# Editing an antibody Fv against a Rokubacteria cupin

The starting design is an antibody Fv that the model cannot seat reliably on its target, a cupin type-2 domain-containing protein from unclassified Candidatus Rokubacteria. All structures and outcomes here rest on computed assessments of the interface, not on measurement.

Target sequence: MHYRGGDLEVMVVEVAAERSLTDPMLQGQSSWHLVLEGQALFEVGGARWELLPDESLRLETATPYTIVNPSPTRLRVLSVVSGPRGVECEGGL

Starting design: VH: QVQLVQSGAEVKKPGSSVKVSCKASGGSFPSAHVIISWVRQAPGQGLEWMGGIAVTYGTLNYAQKFQGRVTITADESTSTAYMELSSLRSEDTAVYYCARLNEHGVMAVWGQGTTVTVSS VL: DIQMTQSPSSVSTSVGDRVTITCRASQDIDDDLAWYQQKPGKAPKLLIYDADNLESGVPSRFSGSGSGTDFTLTISTLQPEDFATYYCQQNYDSPKTFGGGTKVDIK

Folding the sequences together gives this model.
């Protein structure tokens, strides 16, 4: 799933078992991430957050983040990115 | 360059246990997504995945065939993973490998292997 | 468990030949397939990940293709160092499973 309208981009990111994806953000952009299924580890600037289903994380700075799926089952994350348009992340989907 | 160095060969009796170590050398277990898998290979046979561990979180995944007999652990401070197989039988005679997964979930770096011989 | 059926089980061939090895999954695994090379007495070495991506340092004569259930490893011009056993492996679902291997021998 991928939706874009105005300053908002909405996608479902799927991360296969024991894989990771890195998605850099631009300065001024924010994002929200909600785990739909599985277990997610977010790494942002050396800090780490573990998210389980129905848990979410808001990221406010243009700092690269990595989504890690440490488990043997599929991870699905609803990601919403908002802010000034300039660069879209195409990495690791 | 990261290498995985495993403990030495072992000869064991049926019913006993073996614990194989796998140490990262030339670097540490970097970042939170280090995953170590264990794979064995019986003489003249193919490769068989046993399970793995996401080191920092302790998230474990065991192949059902080995559930109850295998224990996988890791010590992040020493960059070492361990696999212990209990209730050994002659059919457990094999070379045991550890491997580190990359971001694509594939076994990109392998240890040299540890030969375990189970005989009476 | 996802079963990986690899063929042929062995092939005798000559330096310079084109070698094709196939791997079939018992269910759709998207492109979550790796190929490994193993020489006697050595650990396996990763060649291909995600069906068609060449691992760094692997010669360009190796290539992979396929998606879903049918996958192929091709060695375009076999070299003396390519005589080995090759394994496919799915990483789509647990337990991770390997094909039975294909031994590539000198004719």
């Amino acid at each position: 799933m991928h939706y874009r309208g105005g300053d908002l981009e909405v996608m479902v990111v799927e991360v296969a078992a024991e894989r990771s994806l890195t998605d850099p953000m631009l300065q001024g952009q924010s994002s929200w991430h909600l785990v739909l299924e599985g277990q997610a580890l977010f790494e942002v600037g050396g800090a780490r957050w573990e998210l389980l289903p129905d848990e979410s994380l808001r990221l406010e700075t243009a700092t690269p983040y990595t989504i890690v799926n440490p488990s043997p089952t599929r991870l699905r994350v609803l990601s919403v990115v908002s802010g000034p348009r300039g660069v879209e992340c195409e990495g690791g989907l | 360059q990261v290498q995985l160095v495993q403990s030495g060969a072992e000869v064991k009796k049926p019913g006993s246990s073996v614990k194989v170590s796998c140490k990262a050398s030339g670097g540490s277990f970097p970042s939170a997504h280090v995953i170590i898998s264990w794979v064995r290979q019986a003489p003249g046979q193919g490769l068989e995945w046993m399970g793995g561990i996401a080191v920092t979180y302790g998230t474990l995944n065991y192949a059902q065939k080995f559930q109850g007999r295998v224990t996988i652990t890791a010590d992040e401070s020493t960059s070492t993973a361990y696999m212990e197989l209990s209730s050994l039988r002659s059919e457990d005679t094999a070379v045991y490998y550890c491997a580190r997964l990359n971001e694509h979930g594939v076994m990109a770096v392998w240890g040299q292997g540890t030969t375990v011989t189970v005989s009476s | 468990d996802i079963q990986m059926t690899q063929s042929p089980s062995s092939v005798s061939t000559s330096v310079g030949d084109r070698v094709t090895i196939t791997c079939r999954a018992s269910q759709d695994i998207d492109d979550d397939l790796a190929w490994y090379q193993q020489k006697p007495g050595k650990a396996p070495k990763l060649l291909i990940y995600d069906a068609d991506n060449l691992e760094s340092g692997v010669p360009s004569r190796f290539s992979g293709s396929g998606s879903g259930t049918d996958f192929t490893l091709t060695i375009s011009t076999l070299q003396p160092e390519d005589f080995a056993t090759y394994y496919c492996q799915q990483n789509y679902d647990s337990p991770k499973t390997f094909g039975g291997g294909t031994k590539v021998d000198i004719k």

Numbering runs sequentially along each chain. Binder residues are labelled VH or VL, and unlabelled residues belong to the target. In a series of edits, a label holds until the next one.

## VH I35E/H104F/VL D50E

VH I35E/H104F/VL D50E is predicted to be unfavorable for binding. The edits put an acid in CDR-H1, a hydrophobic ring in CDR-H3 and a longer acid in CDR-L2. Neither design docks convincingly, so contacts cannot explain the decline.

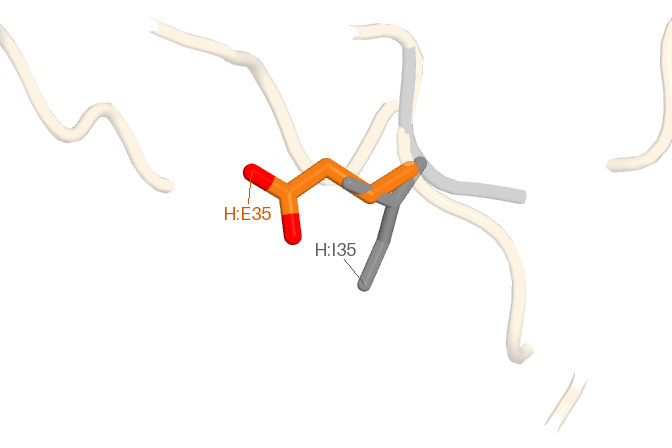
VH I35E, with the old binder overlaid on the new pose and no target residue near enough to draw; close-ups show old side chains gray, new ones orange and target residues blue. The close-ups each come from a single predicted structure, whose polar contacts are dashed; the discussion ignores those that don't recur across predictions.

## VH Y57H/N61Y/VL D32Y

The predicted outcome of VH Y57H/N61Y/VL D32Y is a loss of binding. CDR-H2 has one ring shrunk and another added, while CDR-L1 trades a charge for a ring. The placement stays uncertain.

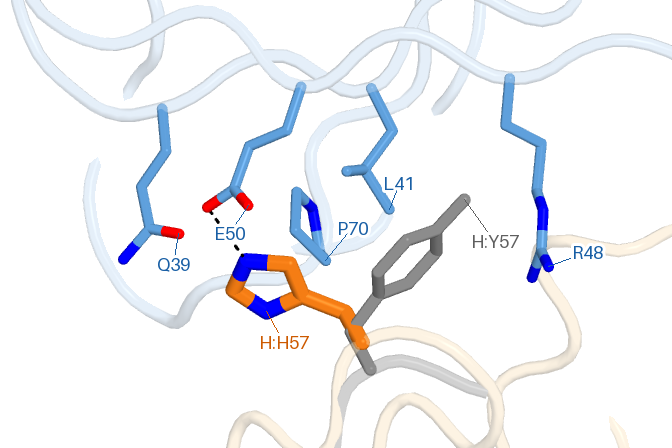
VH Y57H with target Q39, L41, R48, E50 and P70.

## VH Y57F/N61Y/G105N

For VH Y57F/N61Y/G105N, predicted binding is down. CDR-H2 loses a hydroxyl and gains a ring, and CDR-H3 gives up a flexible glycine, but no dependable interface emerges.

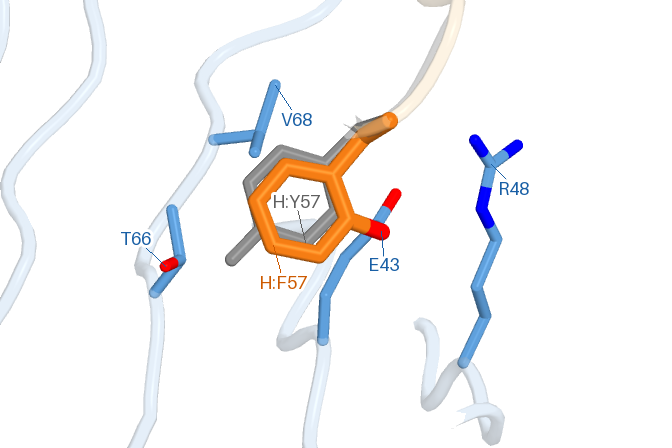
VH Y57F, old binder overlaid on the new pose, with target E43, R48, T66 and V68.

## VH S31V/T56V/Y57F/T59W

Variant VH S31V/T56V/Y57F/T59W shows a computed loss in affinity. Every edit removes a hydroxyl, making CDR-H1 and CDR-H2 more hydrophobic without settling the Fv on a site.

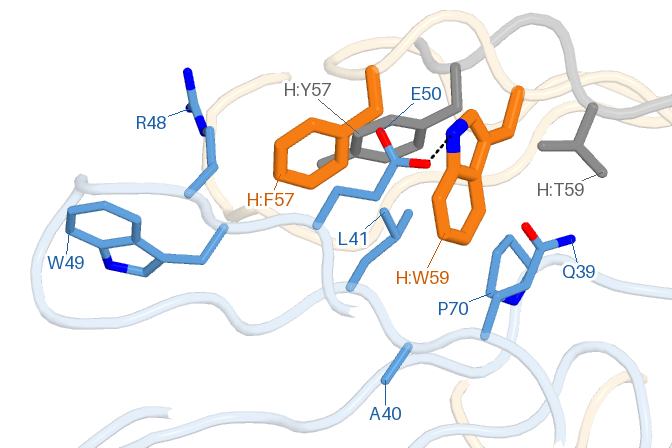
VH T59W and Y57F with target Q39, L41, R48, W49, E50 and P70.

## VH A32D/I35V/H104Y

Against the target, VH A32D/I35V/H104Y is modelled as unfavorable. CDR-H1 gains a charge and loses a methyl group, and CDR-H3 takes a larger ring. There are no trustworthy contacts to interpret.

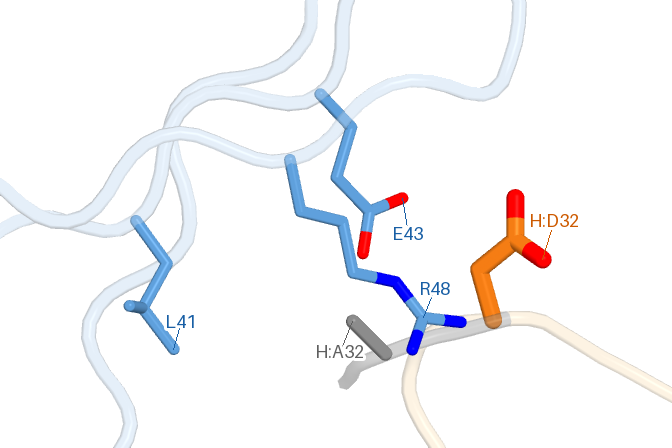
VH A32D with target L41, E43 and R48.

## VH S31Q/L101I/H104Q/VL S94R

The expected result of VH S31Q/L101I/H104Q/VL S94R is weaker binding. Flexible amides enter CDR-H1 and CDR-H3, a leucine becomes its β-branched isomer, and CDR-L3 gains a positive charge. Docking remains unresolved.

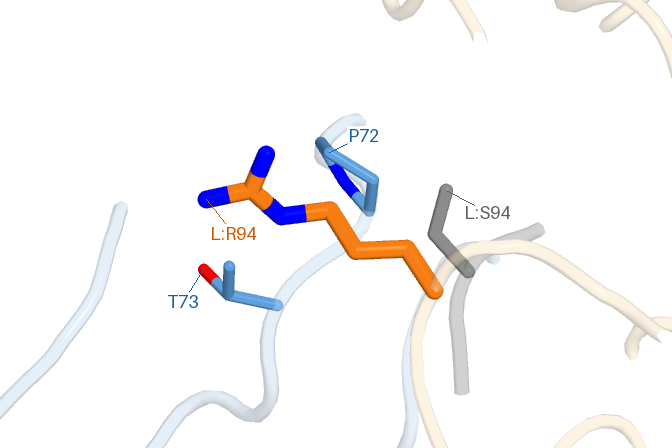
VL S94R with target P72 and T73.

## VH S31N/G105D/VL D93E

The prediction for VH S31N/G105D/VL D93E is that binding falls. An amide in CDR-H1, an added acid in CDR-H3 and a longer one in CDR-L3 leave the Fv without a credible position.

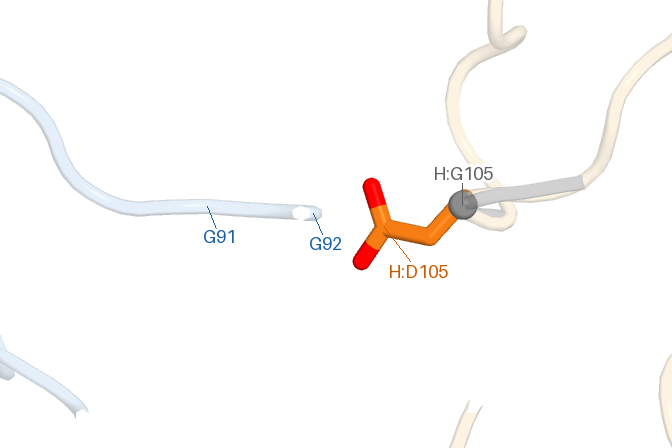
VH G105D, old binder overlaid on the new pose, with target G91 and G92.

## VH S31A/Y57R

Variant VH S31A/Y57R, assessed against the target, loses predicted affinity. CDR-H1 sheds a hydroxyl and CDR-H2 exchanges a ring for a long cation, again with no reliable pose. The starting design remains the running best.

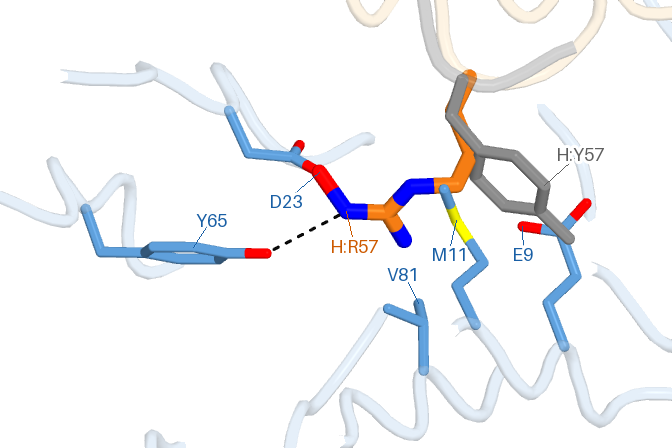
VH S31A's companion edit, VH Y57R, old binder overlaid on the new pose, with target E9, M11, D23, Y65 and V81.

## VH P30T/S31H/Y57F/H104Y

VH P30T/S31H/Y57F/H104Y is predicted to be favorable and becomes the running best. A defined interface appears. In CDR-H1, the backbone of VH T30 hydrogen-bonds to R48, while VH H31 rests against E43 and hydrogen-bonds to it. In CDR-H3, the backbone of VH Y104 hydrogen-bonds to R19.

VH F57 in CDR-H2 lies against L41, R48, W49 and E50. These strand residues are partly charged, but their hydrocarbon portions plausibly suit a nonpolar ring. No single edit can take the credit, and VH Y57F and H104Y each appeared in earlier losing combinations.

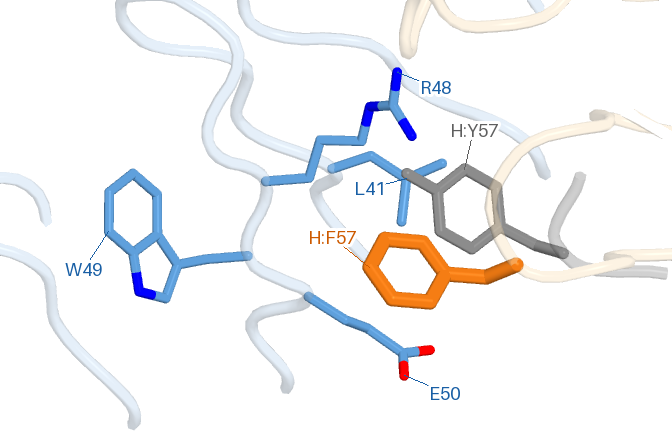
VH Y57F with target L41, R48, W49 and E50.

## VH F57K/N102Y/VL D32E

The predicted outcome of VH F57K/N102Y/VL D32E is a large loss of binding, and the pose becomes unreliable. Lysine replaces the ring beside L41 and R48, and a bulky tyrosine replaces VH N102, which only grazed E18. The acid that formed a salt bridge with R19, VL D32, is lengthened. Any of these changes could be responsible.

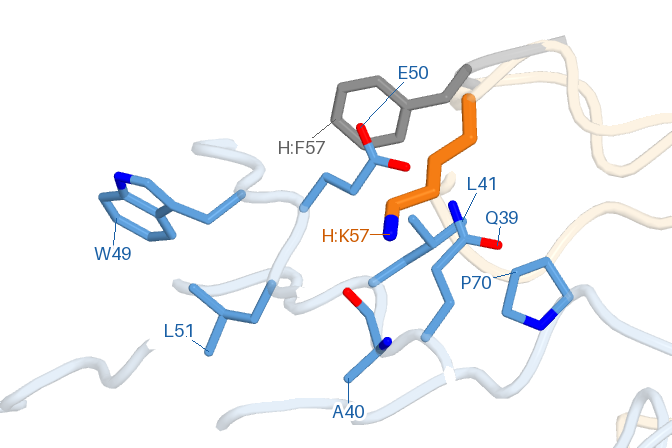
VH F57K, variant overlaid on the earlier pose, with target Q39, L41, W49, E50 and P70.

## VH T30L/F57L/E103D/VL Y92L

For VH T30L/F57L/E103D/VL Y92L, computed binding is down, although the Fv stays docked. VH L30 lacks threonine's backbone bond to R48. VH L57 keeps L41 and reaches P70 but lets go of R48, W49 and E50. Also lost are the contacts of VH A32 with E43 and VH T56 with R48, and the salt bridge from framework VH E76 to R48.

Elsewhere the interface grows. VH D103 keeps the backbone pairing with S20 and sits closely against it. VL L92 meets A16 and R74, which tyrosine at most brushed, and pairs backbones with A17. VL D93 and VL K96 hydrogen-bond to the backbones of R74 and A17, respectively. These gains apparently cannot offset the loosening around R48.

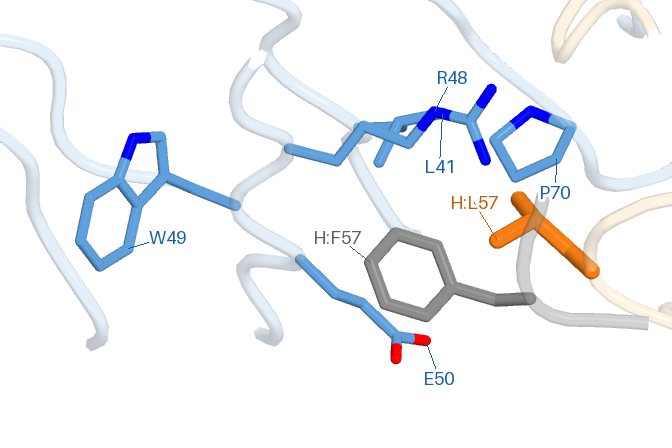
VH F57L with target L41, R48, W49, E50 and P70.

## VH H31N/F57Y/VL K96R

Variant VH H31N/F57Y/VL K96R shows a large loss in predicted affinity and has no settled placement. It shrinks the partner of E43, returns a hydroxyl to the ring beside L41, and reshapes the VL K96 cation that paired with E18. Their separate costs are unknown.

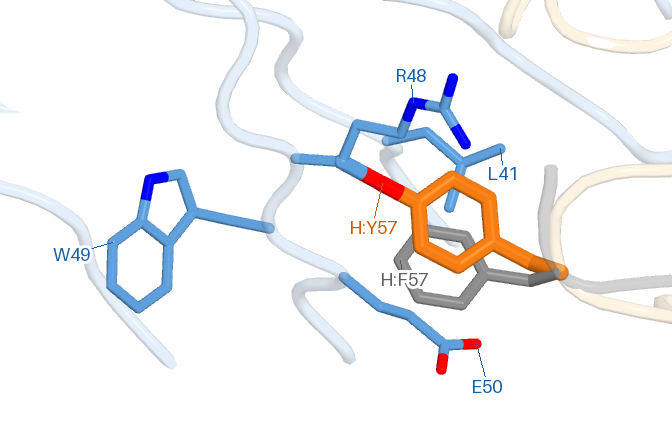
VH F57Y with target L41, R48, W49 and E50.

## VH T30P/F57Y

VH T30P/F57Y is modelled as strongly unfavorable, and the defined pose is lost. Both edits restore starting residues, so VH H31 and VH Y104 are insufficient by themselves. Proline may constrain the backbone that bonded to R48, or tyrosine's hydroxyl may fit poorly on the L41 patch.

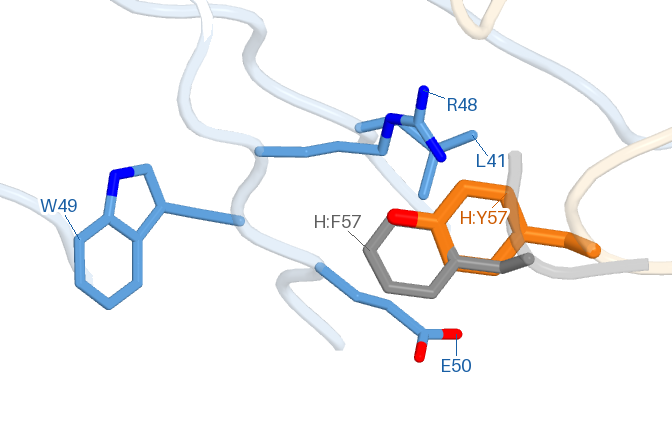
VH F57Y among target L41, R48, W49 and E50.

## VH I35Y/A54Y/VL Y92K

The expected result of VH I35Y/A54Y/VL Y92K is much weaker binding, with no dependable docking. VH I35 lay against E18 and VH A54 against P70, so tyrosines may crowd these sites. The VL lysine also brings positive charge near R74.

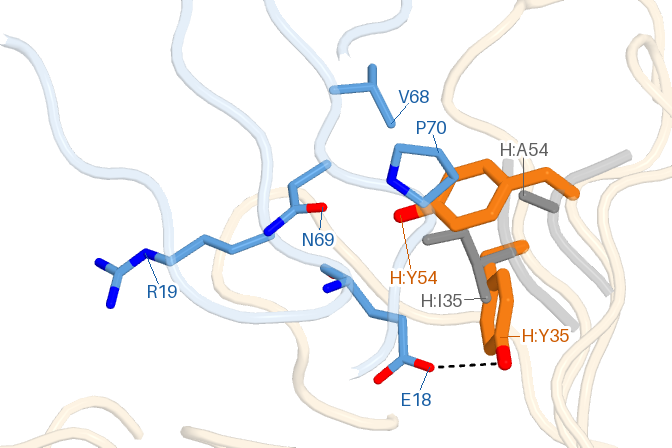
VH A54Y and I35Y with target E18, R19, V68, N69 and P70.

## VH T56A/E103Y

The prediction for VH T56A/E103Y is that binding rises, making this the running best. VH A56 preserves threonine's contact with R48, suggesting that the hydroxyl is dispensable. VH Y103 retains the backbone pairing with S20 and adds close packing there. Either edit could supply the gain.

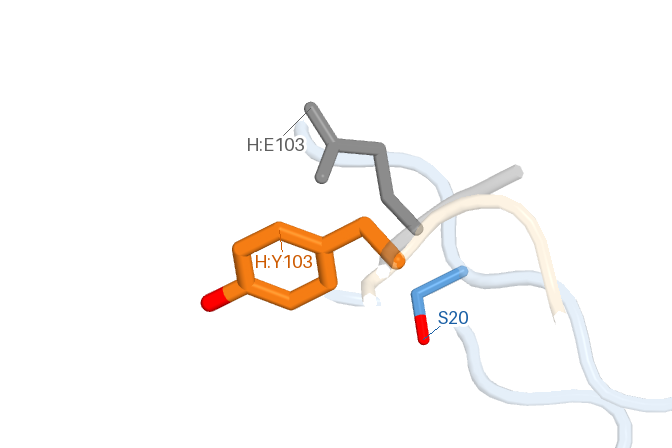
VH E103Y with target S20.

## VH H33R/Y103E/VL N91G

Variant VH H33R/Y103E/VL N91G gains predicted affinity and becomes the running best. VH H33 only skimmed S20, E43 and V68, whereas the longer arginine hydrogen-bonds to T22. Nearby, VH H31 loses its hydrogen bond to E43 but meets T66, and the backbone of VH A32 now bonds to E43.

VH E103 gives up tyrosine's packing yet keeps the S20 backbone pairing. VL G91 drops a faint contact with R19 and still brushes A17. The rearranged CDR-H1 is a plausible source of the gain, though it is not tested alone.

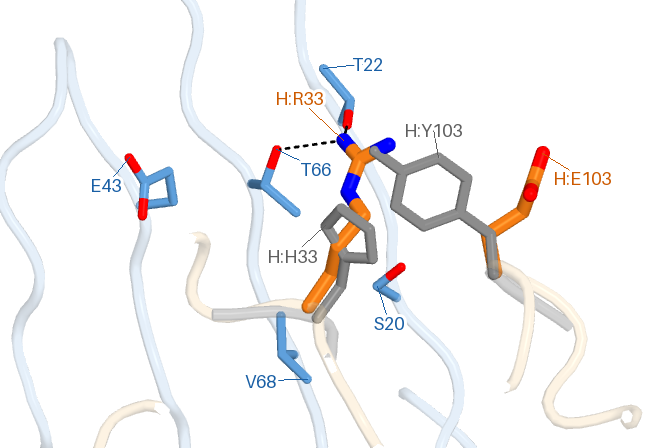
VH Y103E and H33R with target S20, T22, E43, T66 and V68.

## VH I35V/VL D50S

VH I35V/VL D50S is predicted to be strongly unfavorable, leaving the placement in doubt. Valine shortens the side chain resting on E18, and serine cannot replace the salt bridge from VL D50 to R19. Either loss may matter.

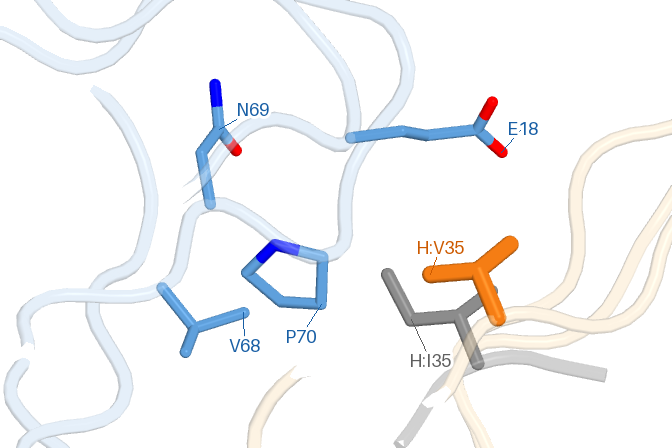
VH I35V with target E18, V68, N69 and P70.

## The resulting design

The overall best carries VH P30T/S31H/H33R/T56A/Y57F/H104Y/VL N91G. Its predicted binding is far better than that of the start, and its modelled interface is moderately confident.

Final design: VH: QVQLVQSGAEVKKPGSSVKVSCKASGGSFTHARVIISWVRQAPGQGLEWMGGIAVAFGTLNYAQKFQGRVTITADESTSTAYMELSSLRSEDTAVYYCARLNEYGVMAVWGQGTTVTVSS VL: DIQMTQSPSSVSTSVGDRVTITCRASQDIDDDLAWYQQKPGKAPKLLIYDADNLESGVPSRFSGSGSGTDFTLTISTLQPEDFATYYCQQGYDSPKTFGGGTKVDIK

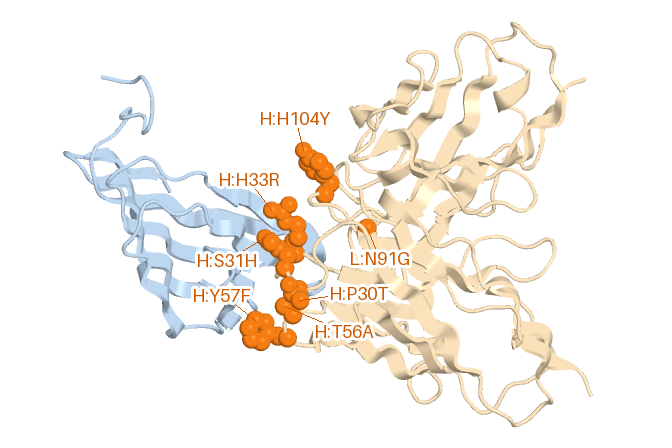
The whole final complex, with the target pale blue, the binder pale orange and side chains that differ from the start as orange spheres.

## What the target asks of a binder

Because edits come in groups, these preferences are inferences. The predictions favor phenylalanine at VH 57 against L41, R48, W49 and E50, with R48 also held by the VH T30 backbone, a small VH 56 and acidic VH E76. Alongside, they favor VH H31 and VH A32 against E43, and a long hydrogen-bond donor at VH 33 for T22.

Along the E18–S20 strand, they favor complementary charges: VL D32 and VL D50 for R19, and VL K96 for E18, which VH I35 and VH L101 also cover. VH 103 pairs with S20 through its backbone and accepts several side chains. Compact or polar residues suit the target's loops, with VH A54 on P70, VH T59 bonding to Q39, VH N61 bonding to the P70 backbone, and VL S94 on P72.

The predictions disfavor combinations that put proline at VH 30, replace the phenylalanine at VH 57, resize VH I35, enlarge VH A54 or alter the VL salt-bridge partners.